# An antibody Fv against a Tox-MPTase4 domain

The binder covers the end of a helix, the C-terminal tail that follows it, and a neighboring helical patch. This surface belongs to a Tox-MPTase4 domain-containing protein from Flavobacteriales, and the sequence may be just one domain of it. Every structure and binding outcome here is computed, with nothing measured.

Target: MDQFKSFGELILFMKTSKTPKVGMFHAGTQQMILNKNCTEIVAFHELCHLKHFEEVGEIAYQGFSRLDKEMYVWKQILSNRGKWTKAELKDSLDYINRIRTEEYGLKPLIIK

Starting Fv: VH: EVKLVESGGGLVQPGGSLRLSCATSGFTFSKAYMAWVRQPPGKALEWLAFISTKKYSYTTDYSASVKGRFTISRDNSQSILYLQMNTLRAEDSATYYCARITTSDYSLDYWGQGTLVTVSA VL: QVLMTQTPLSLPVSLGDQASISCRSSQSYDPLGIIFYVEWYLQKPGQSPKLLIYKTSDRASGVPDRFSGSGSGTDFTLKISRVEAEDLGVYYCFQNLELPRTFGGGTKLEIK

In silico complex, binder last:
């Protein structure tokens, strides 16, 4: 994500999350919520949700499952893997694999 | 011994409805991921629907061919999986299988014997 | 959607022959470094399907070692070293990596 668009209505609410590594993108209000101490990969994660929303539009975006939205983000993280540490890539893989296996009964992704 | 038994198939007119049941035993049904798969006569297997557990708010997923017409559901107290089929079409004629998805490798390790649905024109 | 293309559609054999069944996926994840893997199911005449192979090459419990799976990328193979009468039926490859989950079109293993 080398280009970020300015949101005229983007609102950062640093105290809405109790976990520093947690962020949120809310498609209905087009707002992004980040902890003020969030890492770059957390911010990138939420900006990828915004990118996905802008690419497909609100109606299509709201029709995607949680897995579809998170898989889009994960593919963006992996496409930019040179920006991330091994630990960050592992955390990102663990996150998507938890959604895949626990919520959707899908096989976990394996990288290499 | 794990056992899955489908029932509720039969002859139905186009536009009609049926509810299939899958009675289960031999495992903790409430903690199992479940699926429906169908097979038209002489044709390939087709994945239809998935349902998770209470822990994950019974997340569901459907093939495009049945989304909006079919509903997967479960009764954990009776250990029964359901498939409600509405607005049936001739192309829905098939043998319908229920299957369990393992938590170890997320494969379909046990299948029922199937129940036949025939949608007559 | 991931299409799984099986060849051949029908495979006539004599008992004791080696058999080889091919499955090709319409998508590759090699550019992302994701390992694509498949399952194989056998449906004997008049029976429901049974799991033979998962994770491309791992035999399910009770499956004889004459069954072996292999492949990577988009090309996957199921081999039977010495066909027995109980091996006759229709073989399906299956991917559970992307939604919607998809089966191959089937390969019927039958006596010449």

Numbering is sequential along each chain. Binder residues carry VH or VL, and all others are the target's. Each variant is compared with the baseline, the best design so far, beginning with the starting Fv.

## Around the helix end and tail

What happens when VH Y106D (CDR-H3), VL I35F (CDR-L1) and VL R101W (CDR-L3) are combined? Predicted binding is weaker, and the pose shifts. VH Tyr106 lies across Thr101 and Gly105 through Pro108, whereas the smaller aspartate reaches only Leu106 and Lys107, hydrogen bonding to the latter's backbone. VL Trp101 loses arginine's hydrogen bonds to the Tyr104 and Gly105 backbone, while VL Phe35 keeps the backbone bond to Ile110. No single mutation can be blamed.

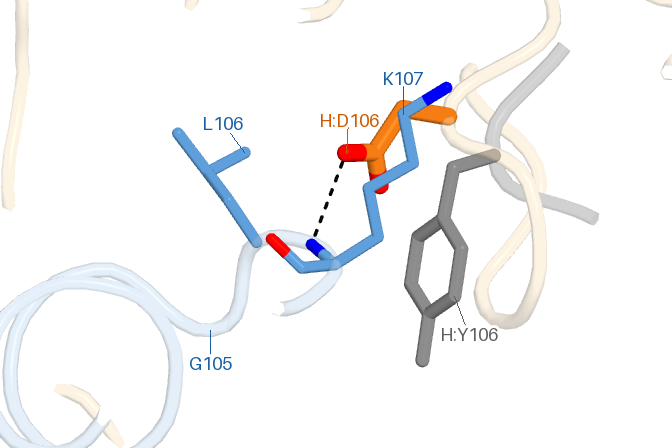
VH Y106D near Gly105, Leu106 and Lys107, with the old binder laid onto the new pose, the old side chain gray, the new one orange and target residues blue. Here and below, any dashes link polar atoms that lie close in one sampled model; some don't hold up in repeat predictions, and the text doesn't count them.

How do VH Y56R (CDR-H2), VL G33T (CDR-L1) and VL L97S (CDR-L3) fare together? The variant ranks about level with the baseline. VH Arg56 trades tyrosine's hydrogen bond with Glu102 for a salt bridge, but leaves Glu103. VL Thr33 loses glycine's backbone bond to Lys112, which VL Pro31 now supplies. VL Ser97 still bonds to Arg100 through its backbone. These exchanges may cancel out.

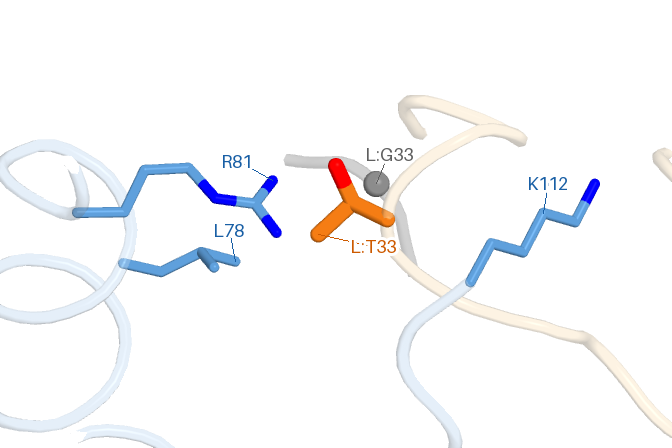
VL G33T with Leu78, Arg81 and Lys112.

What does VL Y37F do in CDR-L1? Predicted binding is essentially unchanged. Removing the hydroxyl costs a hydrogen bond to the Pro108 backbone, and contact with Lys107 also goes, but the ring stays against Ile110. The hydroxyl appears dispensable.

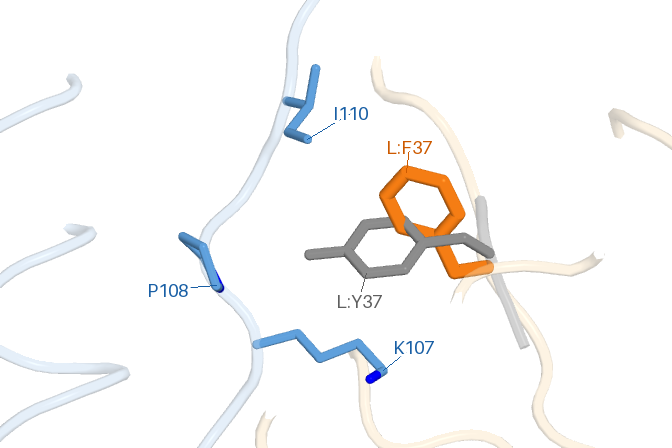
VL Y37F with Lys107, Pro108 and Ile110.

How does CDR-H2 respond to VH F50M, S52T and Y56L? The ranking holds about steady. VH Met50 retains contact with Tyr104 but not Gly105, and VH Thr52, like serine, only grazes the target. VH Leu56 rests against Glu102 without tyrosine's hydrogen bond or its reach to Glu103. Nonpolar side chains of similar bulk seem adequate here.

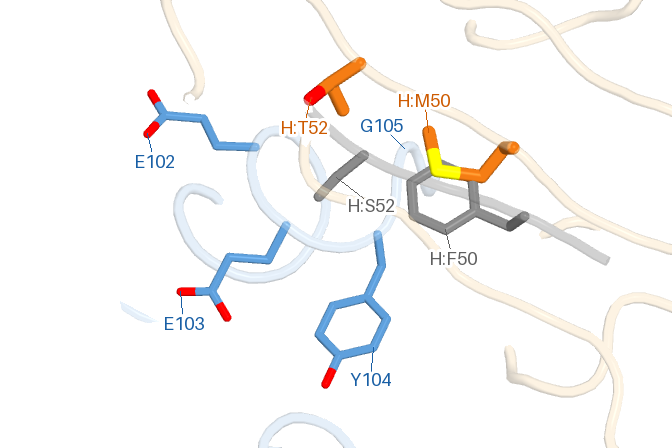
VH F50M and S52T with Glu102, Glu103, Tyr104 and Gly105.

## CDR-H3 and its neighbors

What follows from VH S104A in CDR-H3? It is predicted to boost binding, and the variant becomes the baseline. Neither serine nor alanine touches the target consistently, and VL Arg101 even loses contact with Leu106. The contacts do not explain the gain, though an effect on loop shape is possible.

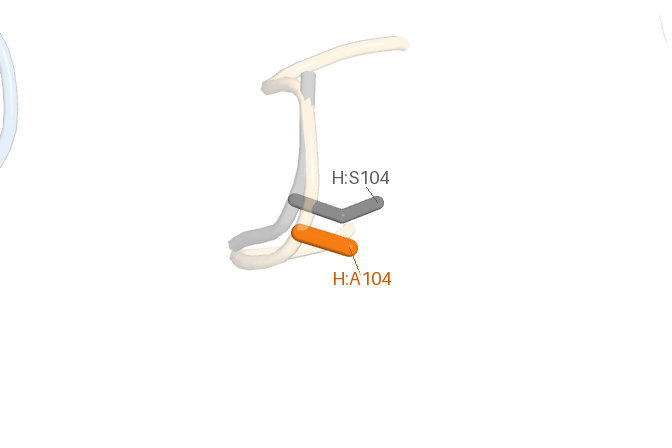
VH S104A, with no target residue close enough to be drawn.

What about VH T59S (CDR-H2) with VL Y37R (CDR-L1) and VL N96M (CDR-L3)? Predicted binding is far weaker, and the model finds no reliable placement for the binder. In the baseline, VH Thr59 touches Tyr104, VL Tyr37 lies beside Lys107 and Ile110, and VL Asn96 hydrogen bonds to the Gly105 and Lys107 backbone. Methionine lacks asparagine's polar amide, and arginine could repel Lys107, but both explanations are conjecture.

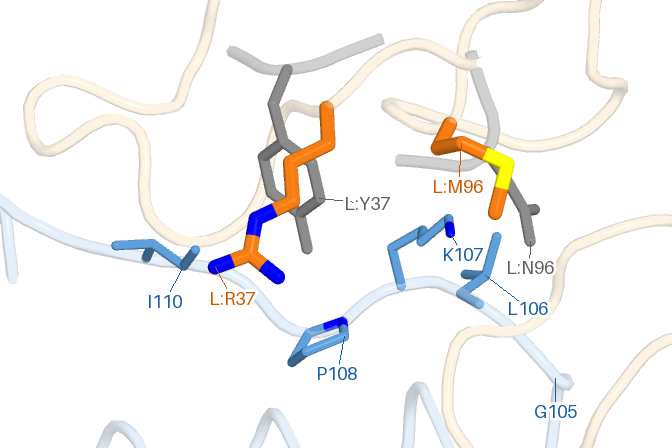
VL Y37R and N96M laid onto the earlier design's pose, with Gly105, Leu106, Lys107, Pro108 and Ile110.

Where does VH Y106G leave the design? It ranks lower. The tyrosine ring covers Thr101, Gly105 and Leu106, while glycine only brushes the tail. A new hydrogen bond from VH Ser107 to Lys107 apparently does not make up for the lost packing in this setting.

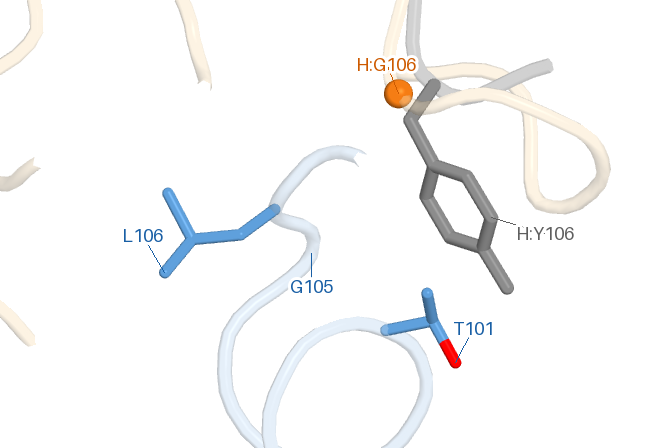
VH Y106G with Thr101, Gly105 and Leu106.

What comes of VH F50S and Y56N in CDR-H2, together with VH I101T in CDR-H3? They are predicted to diminish binding greatly. VH Ser50 gives up phenylalanine's contact with Tyr104 and Gly105. VH Asn56 still meets Glu102 and Glu103, now bonding to the Glu102 backbone, and VH Thr101 remains at the fringe of Gly105. Leaving Tyr104 less covered is a plausible cause, since the tolerated methionine kept that contact, but it is not isolated.

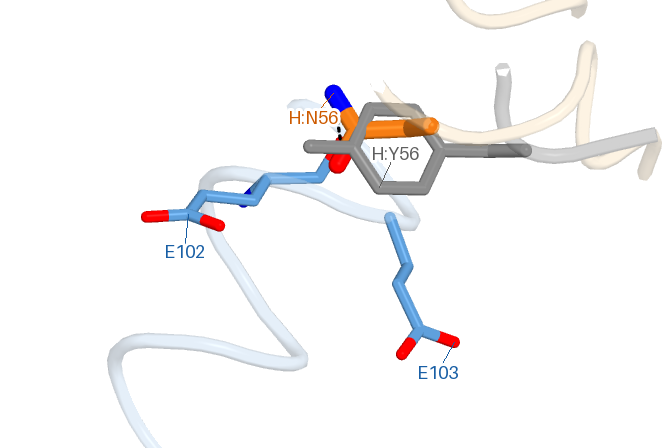
VH Y56N with Glu102 and Glu103.

## The light-chain loops and their surroundings

How does VL V38P in CDR-L1 compare? Predicted binding is stronger, and this mutation joins VH S104A in the baseline. Neither residue has a lasting target contact. Elsewhere, the backbone of framework residue VL Tyr54 gains a hydrogen bond to Lys107, and VL Leu97 settles against Leu109. Proline restricts the backbone and may help position the surrounding loops.

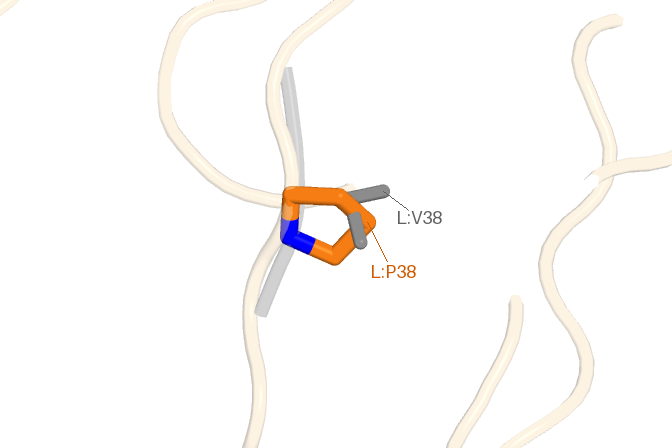
VL V38P, with no target residue near enough to be drawn.

What is the effect of VL R101V? The variant ranks lower. Arginine donates hydrogen bonds to the backbone of Tyr104 and Gly105, where the helix ends, while the short, nonpolar valine merely skims Leu106. VL Asn96 also loses its bonds to Gly105 and Lys107. With the other residues as they stand, arginine seems to support this network.

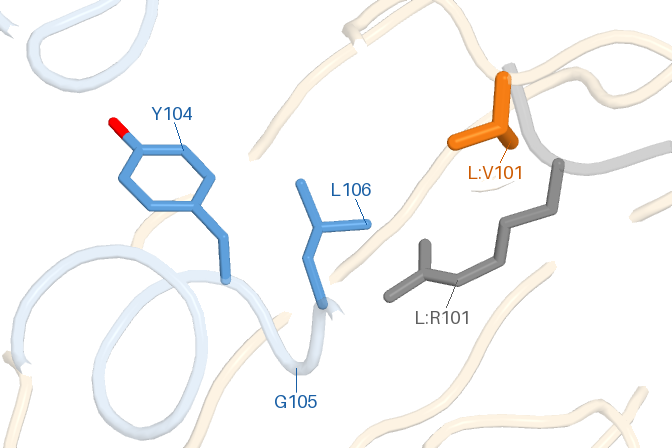
VL R101V with Tyr104, Gly105 and Leu106.

How do VH F50Y, VL I34A (CDR-L1) and VL L97Y work out? Predicted binding stays much the same. VH Tyr50 keeps the ring contacts and adds hydrogen bonds to the Glu103 and Gly105 backbone. VL Ala34 loses isoleucine's contact with Leu78, and VL Tyr97 meets Lys107 instead of Leu109. The salt bridge from VL Asp30 to Lys112 also disappears, so gains and losses may balance.

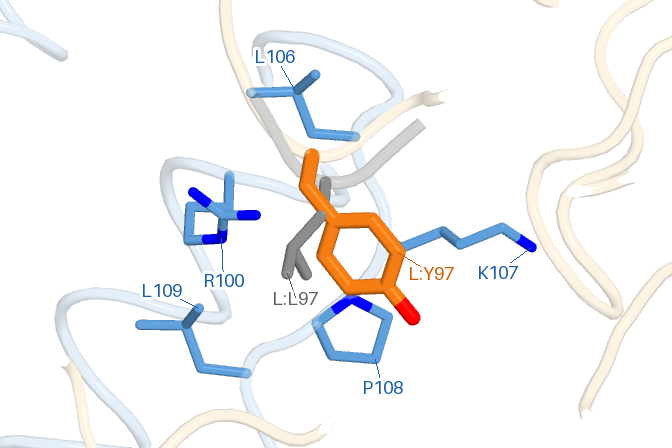
VL L97Y with Arg100, Leu106, Lys107, Pro108 and Leu109.

And VL R101Y? It ranks much lower. Tyrosine keeps the backbone hydrogen bond to Gly105 and touches Leu106, but loses the bond to Tyr104, and the contacts around Lys107 rearrange. A rigid ring may fit poorly here, although the contacts do not account for the size of the drop.

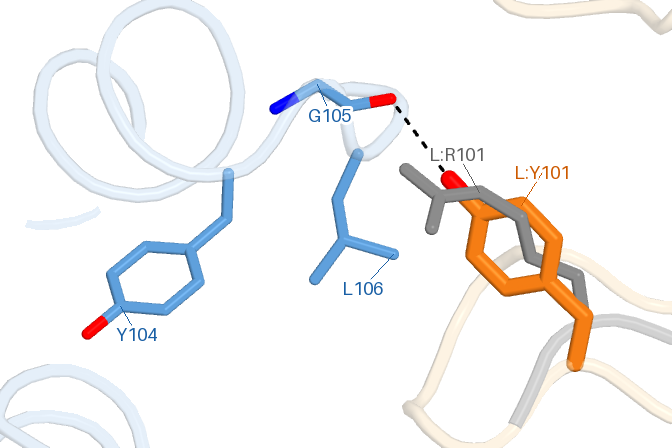
VL R101Y with Tyr104, Gly105 and Leu106.

## Across both chains

What happens when VH Y33L (CDR-H1), VH Y106G and VL R101V come together? Predicted binding is stronger, and all three enter the baseline. VH Leu33 stays against Glu102 but loses tyrosine's hydrogen bond to that backbone and its contact with Gly105. VH Gly106 and VL Val101 make only glancing contact. Meanwhile, VH Lys55 gains a salt bridge to Glu102, and VH Thr59 a hydrogen bond to Glu103.

VH Y106G and VL R101V each ranked lower alone, so their effects depend on context. Shrinking all three side chains may let CDR-H2 engage the glutamates more closely. VH Y33L is never tested alone and cannot take sole credit.

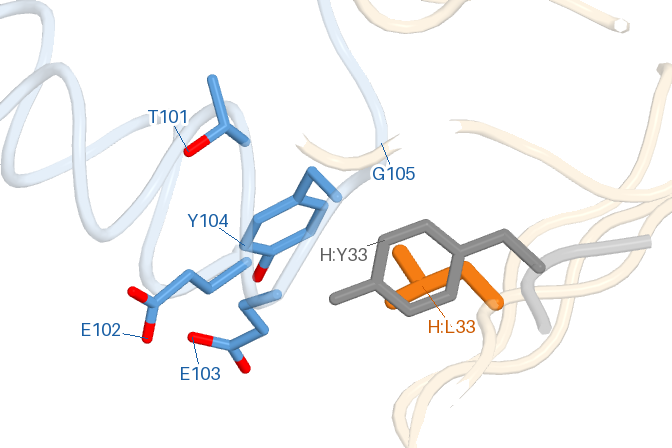
VH Y33L with Thr101, Glu102, Glu103, Tyr104 and Gly105.

What do VH G106L, VL I35L and VL L97W produce? Predicted binding is much weaker, with no dependable model of the complex. In the baseline, VH Gly106 sits near Gly105 through Lys107, VL Ile35 lies along Ile110 and Lys112, and VL Leu97 meets Leu109. Added bulk at VH 106 or VL 97 could crowd the tail in this arrangement, but the cause is unresolved.

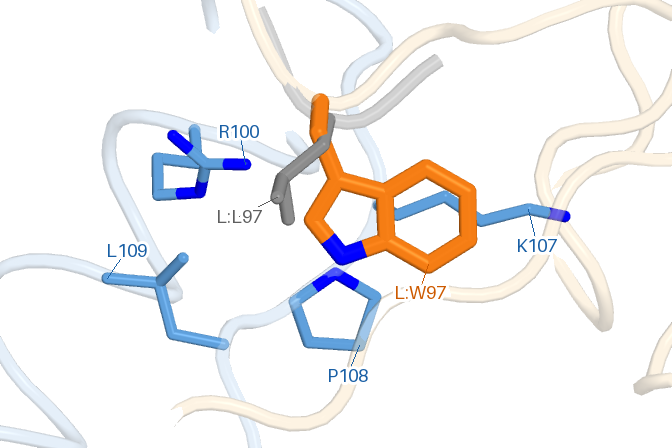
VL L97W with Arg100, Lys107, Pro108 and Leu109.

## What this surface favors

The best design carries VH Y33L, S104A and Y106G with VL V38P and R101V. It ranks far higher than the start, and its interface is predicted with confidence.

Final Fv: VH: EVKLVESGGGLVQPGGSLRLSCATSGFTFSKALMAWVRQPPGKALEWLAFISTKKYSYTTDYSASVKGRFTISRDNSQSILYLQMNTLRAEDSATYYCARITTADGSLDYWGQGTLVTVSA VL: QVLMTQTPLSLPVSLGDQASISCRSSQSYDPLGIIFYPEWYLQKPGQSPKLLIYKTSDRASGVPDRFSGSGSGTDFTLKISRVEAEDLGVYYCFQNLELPVTFGGGTKLEIK

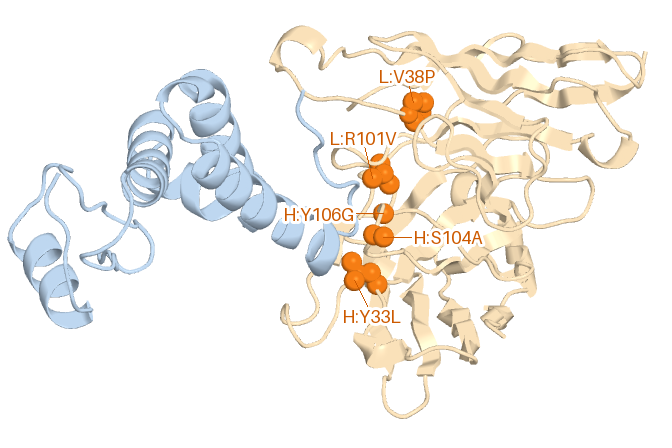
The final complex, with the target pale blue, the binder pale orange and side chains that differ from the start as orange spheres.

At the helix end, the predictions favor positive or hydrogen-bonding partners for Glu102 and Glu103, supplied by VH Lys55, Tyr56 and Thr59, though VH 56 tolerates alternatives. Tyr104 is best covered by sizable hydrophobic side chains, such as VH Phe50 and VL Leu99.

Along the tail, they favor acidic partners for the lysines: VL Glu39 for Lys107 and VL Asp30 for Lys112. Nonpolar VL Ile34, Ile35 and Leu97 meet Leu109 and Ile110, while the backbones of VL Gly33, Ile35 and Asn96 pair with the tail's own. VH Ala104 and VL Pro38 appear to help indirectly.

The predictions argue against an aromatic ring at VL 101 and against trimming VH Tyr106 or VL Arg101 alone; smaller residues there are favored only together, alongside VH Leu33. More tentatively, avoid a small polar residue at VH 50, arginine at VL 37 combined with methionine at VL 96, and added bulk at VH 106 and VL 97 in the final design.